Interviewer: The target is an IS3/IS911 family transposase from Enterobacterales: MGTPRFTPEFKEEAVRQITERGYSVTEVSERLGVSAHSLYKWLRAIKPDNSEQYARDLLEAKTEILKLRAQLKHTEGERDILKQAETGTRVEEVCRKMGISEATFYIYGLPPFCKY

The starting minibinder is: HHHRLVARLFRLLDRAGRRVYRGFDKIEAIDAKVAAKGGPSEDDLKEEKRLYNEAIAHFKNYFRIFRILAAAA

Designer: However plausible they seem, the structures and binding effects here are predictions, not measurements.

Interviewer: Binder E48, in helix 2, rests against target L58. Does E48K make the binder stick better?

Designer: No, predicted binding gets worse, and the mutant has no reliable pose. Lysine may be repelled by nearby target K62, though no contacts are available to confirm that.

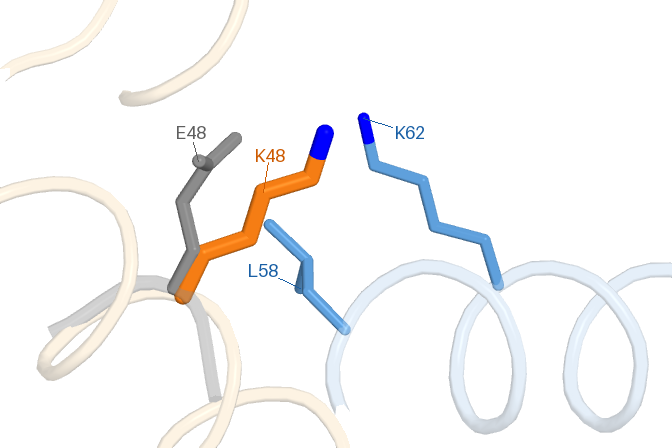
E48K overlaid on the earlier pose near target L58 and K62, with the old side chain gray, the new one orange and target residues blue. Only one of the repeated predictions is pictured each time, with dashes for its possible hydrogen bonds; only those that persist from model to model count as bonds in the text.

Interviewer: Binder H2, in helix 1, makes no consistent target contact. Would H2E lose grip?

Designer: No, its modelled grip stays about the same. The pose shifts, the glutamate meets target P112, and binder L45 reaches target S51. These contacts apparently add little, and the starting design remains the incumbent.

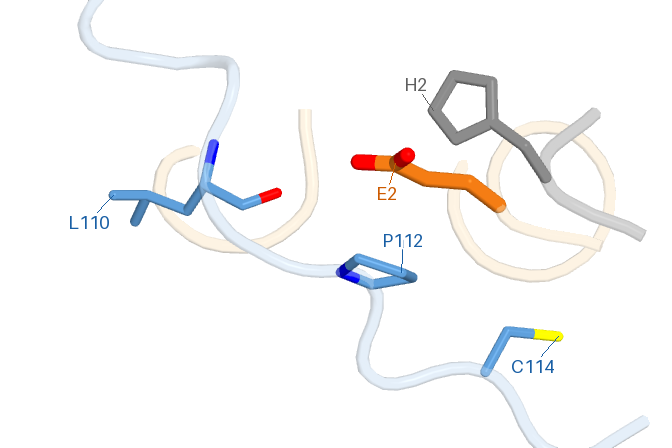
H2E near target L110, P112 and C114, with the old binder overlaid on the new pose.

Interviewer: Binder D31, in helix 1, only grazes target K62. Does D31E enhance binding?

Designer: No, computed binding is essentially unaltered, so D31 stays. The longer side chain forms a salt bridge with target K62 in a shifted pose. Pairing those charges may only just repay the cost of taking them from water.

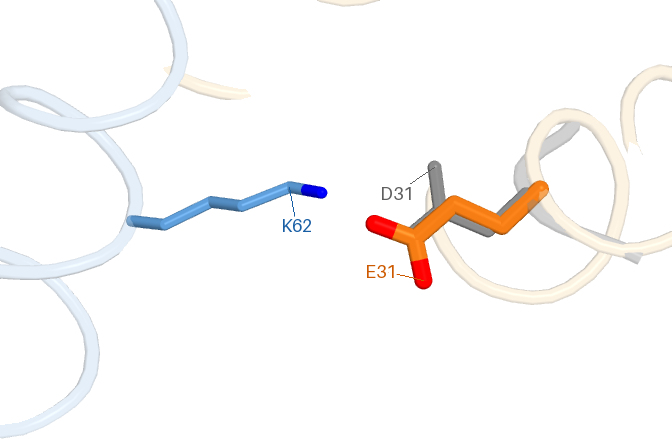
D31E beside target K62, shown in the new pose.

Interviewer: Binder F66, in helix 2, lies against target T75, E78, R79 and L82. What is the expected outcome of F66I?

Designer: Probably diminished binding, with no dependable placement on the target. I infer that compact, branched isoleucine cannot replace the broad ring spanning those helical turns.

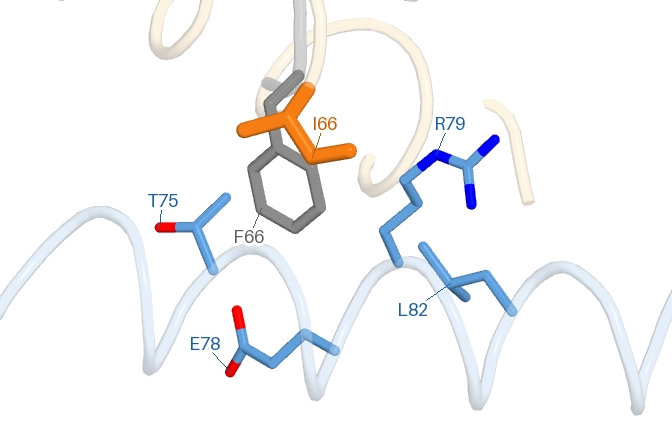
F66I overlaid on the earlier pose beside target T75, E78, R79 and L82.

Interviewer: Binder K49, in helix 2, touches target D57 and forms a salt bridge with it. Does K49A make the binder stick better?

Designer: Yes, it improves predicted binding, and this mutant becomes the incumbent. Alanine gives up the bridge and just brushes target L58, so the contacts don't explain the gain. A small, helix-favoring residue may simply fit more easily.

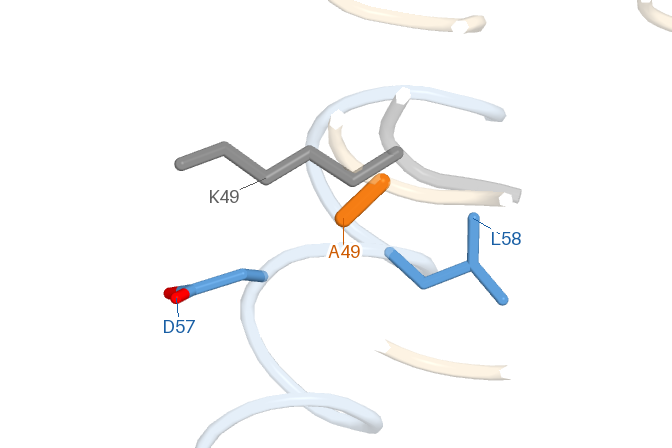
K49A beside target D57 and L58.

Interviewer: With A49 in place, binder F66 still covers the same patch. Would F66I lose grip in this background?

Designer: Yes, its grip is predicted to loosen. Isoleucine keeps target T75 and R79 but misses E78 and L82, supporting the idea that the ring's reach matters.

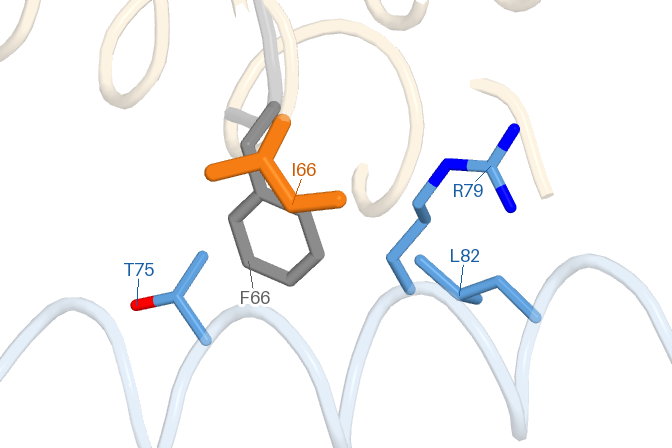
F66I near target T75, R79 and L82, shown in the new pose.

Interviewer: Back at binder E48, against target L58, does E48Q enhance binding?

Designer: Yes, it enhances computed binding and is carried forward. Glutamine still touches target L58, while binder E42 gains a hydrogen bond to the backbone of target N50 and nears the like-charged target D49. Since glutamate and lysine both fare worse, a neutral side chain may best suit this hydrophobic neighbor.

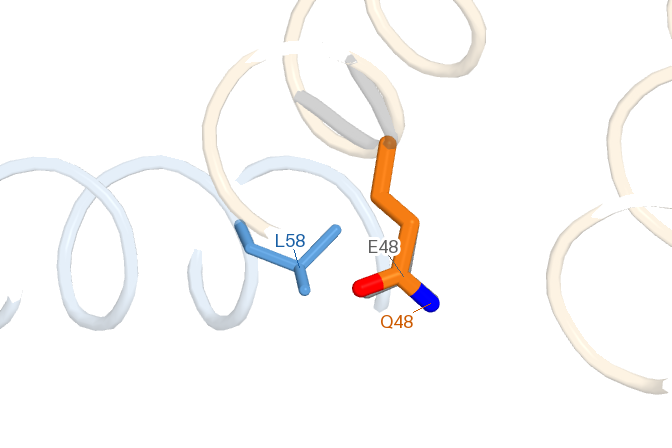
E48Q beside target L58, shown in the new pose.

Interviewer: What should we expect from F66L, replacing the binder's ring against target T75, E78, R79 and L82?

Designer: Probably greatly diminished binding. Leucine holds only target T75 and R79, and the pose shifts. Binder F10, Y21 and Y62 lose their packing against target R79, E76 and T75, respectively. With both aliphatic replacements falling short, hydrophobicity alone seems insufficient.

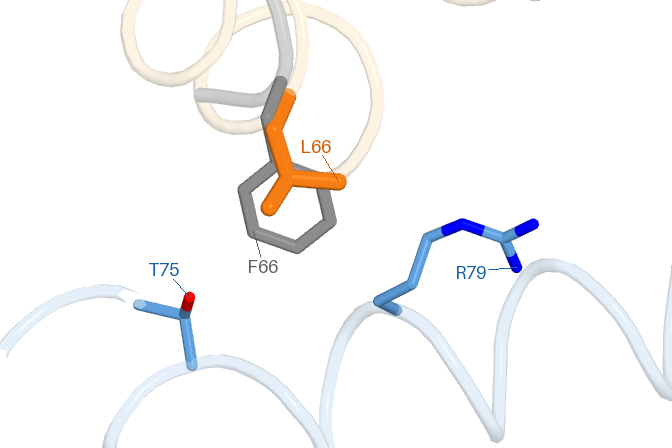
F66L beside target T75 and R79, shown in the new pose.

Interviewer: Binder E42, in helix 2, touches target Y54 and hydrogen-bonds to the target loop at N50, close to acidic D49. Does E42M make the binder stick better?

Designer: No, modelled binding becomes far worse. Methionine settles against target Y54, D57 and L58 in a shifted pose, and binder L45 loses target S51 and A55. A nonpolar side chain may favor the helix over the polar loop, disturbing the fit.

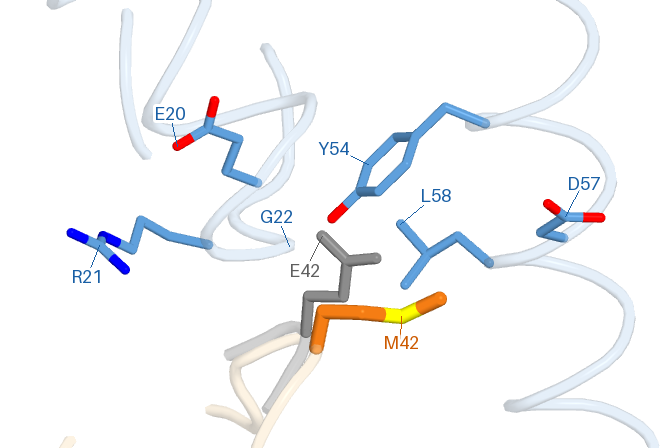
E42M with target E20, R21, G22, Y54, D57 and L58, shown in the new pose.

Interviewer: Binder F59, in helix 2, contacts target L68, Q71 and L72. Would F59L lose grip?

Designer: No, its predicted grip tightens, making this the incumbent. Leucine keeps target L68 and L72 but leaves Q71. Binder F63 gains target L68, while binder Y21 stops packing against target E76. The smaller side chain may nest better among the leucines and leave room for its neighbor.

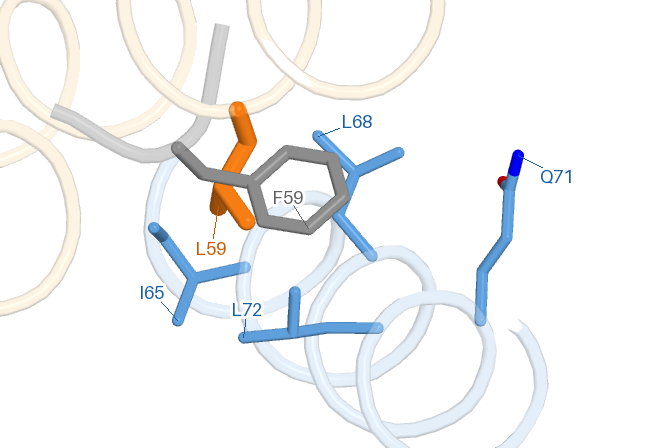
F59L among target I65, L68, Q71 and L72.

Interviewer: Binder E42 still sits by target D49, N50 and Y54. Does E42I enhance binding?

Designer: No, it sharply reduces expected binding, and no trustworthy pose emerges. Like methionine, isoleucine lacks a strongly polar group, which may be what this spot beside the loop needs.

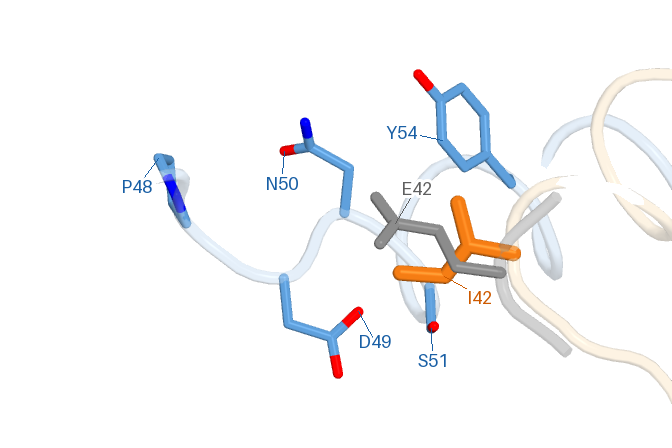
E42I overlaid on the earlier pose near target P48, D49, N50, S51 and Y54.

Interviewer: Binder F24, in helix 1, leans on target R69 and L72. What is the expected outcome of F24Q?

Designer: Probably unchanged binding, so F24 stays. Glutamine keeps target R69, but both it and binder Y21 lose target L72. Gains elsewhere may compensate: binder H3 hydrogen-bonds to target E93, and binder L59 and K60 reach target I65 and L68, respectively.

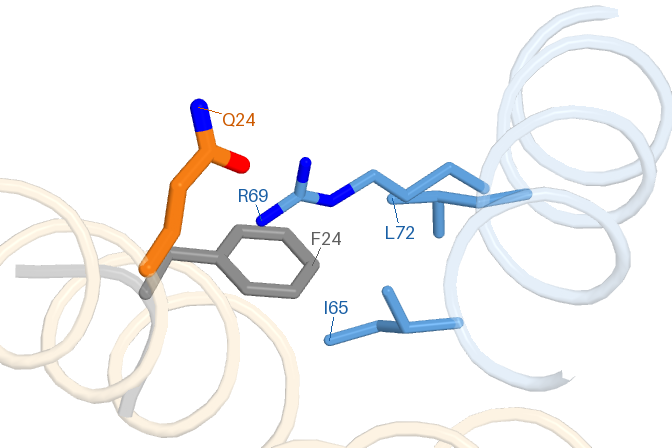
F24Q beside target I65, R69 and L72.

Interviewer: Binder F63, in helix 2, covers target L68, Q71, L72 and T75. Does F63W make the binder stick better?

Designer: No, it makes predicted binding worse. Tryptophan keeps those partners and adds a hydrogen bond to target T75, so the contacts leave the decline unexplained. Its bulk might strain the fit.

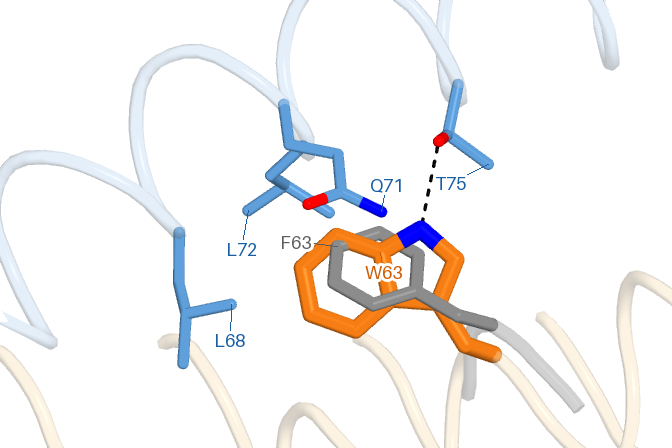
F63W among target L68, Q71, L72 and T75.

Interviewer: Binder V6, in helix 1, touches target E86. Would V6I lose grip?

Designer: No, its computed grip is much the same, and V6 is retained. Isoleucine touches the same residue, so its extra carbon seems to find nothing useful.

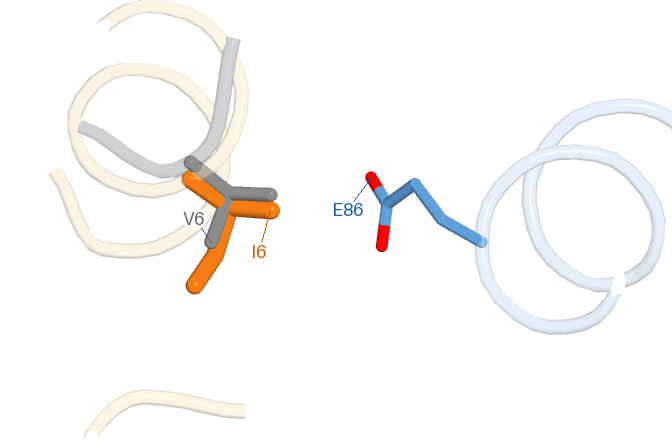
V6I beside target E86.

Interviewer: Binder F10, in helix 1, sits against target R79, L82 and K83. Does F10V enhance binding?

Designer: No, it reduces modelled binding. Valine reaches only target K83, although binder Y21 regains packing against target E76. Valine is probably too short to cover the leucine and the hydrocarbon stems of both basic residues.

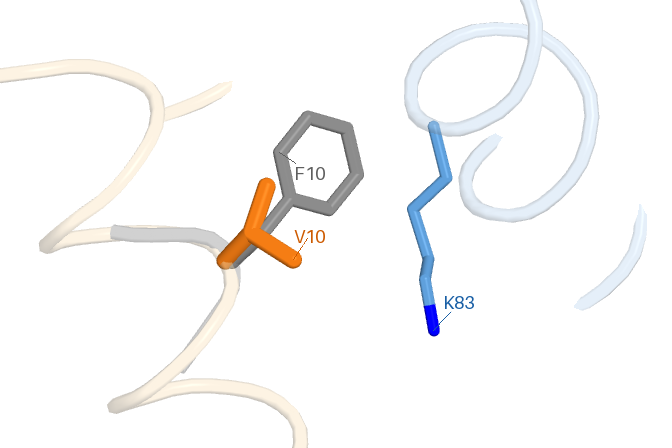
F10V beside target K83, shown in the new pose.

Interviewer: What is expected from E42N, replacing the binder glutamate that sits near target D49, bonds to N50 and touches Y54?

Designer: Probably unchanged binding, so E42 stays. Asparagine touches target S51 and Y54, shedding both the repulsion and the backbone hydrogen bond. Binder L45 loses target S51, and binder Y21 regains packing against target E76. Given the methionine and isoleucine results, polarity seems more important than charge or that particular bond.

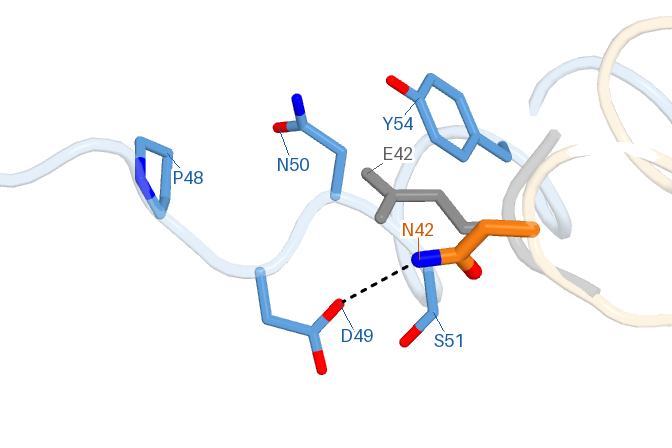
E42N near target P48, D49, N50, S51 and Y54.

Interviewer: Binder A55, in helix 2, hardly reaches target I65. Does A55D make the binder stick better?

Designer: No, predicted binding stays roughly where it was, and the incumbent stands. Aspartate also just skims target I65, so its charge can presumably remain in water.

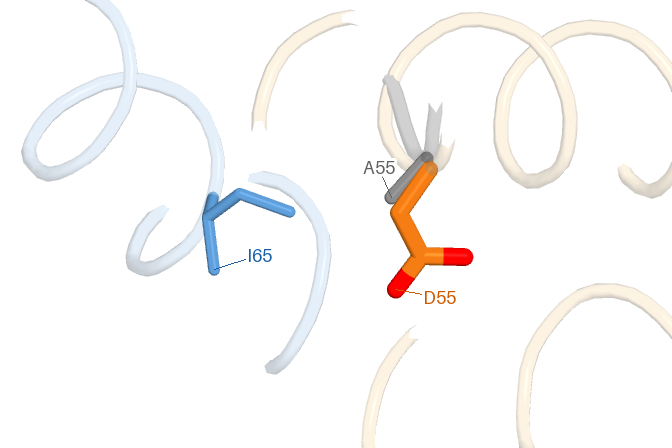
A55D beside target I65.

Interviewer: Which design comes out best overall?

Designer: The one carrying the substitutions E48Q, K49A and F59L. Its modelled interface is confident, and it is predicted to bind far better than the start: HHHRLVARLFRLLDRAGRRVYRGFDKIEAIDAKVAAKGGPSEDDLKEQARLYNEAIAHLKNYFRIFRILAAAA

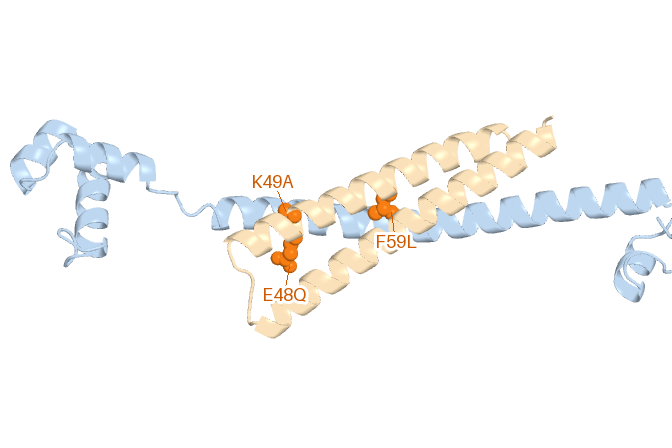
The final complex, with the target pale blue, the binder pale orange and the side chains changed by E48Q, K49A and F59L as orange spheres.

Interviewer: What does this target want from a binder?

Designer: The predictions favor a fitted hydrophobic stripe along the target's long helix. Binder L45, Y52 and I56 cover the stretch from target S51 to L68, though no mutant probes them. Further along, they prefer leucine at binder position 59 against target L68 and L72, phenylalanine beside it at 63, and phenylalanines at 10 and 66 around target R79 and L82.

Near target L58, they favor neutral glutamine at binder position 48 and small alanine at 49. Binder position 42, by the target loop, does best with polar glutamate or asparagine. The substitutions tried at binder positions 2, 6, 24, 31 and 55 make little computed difference.

The predictions argue against smaller aliphatic residues at binder positions 10 and 66, tryptophan at 63, lysine at 48 and hydrophobic residues at 42. They also warn against assuming that an added salt bridge or hydrogen bond makes a better design.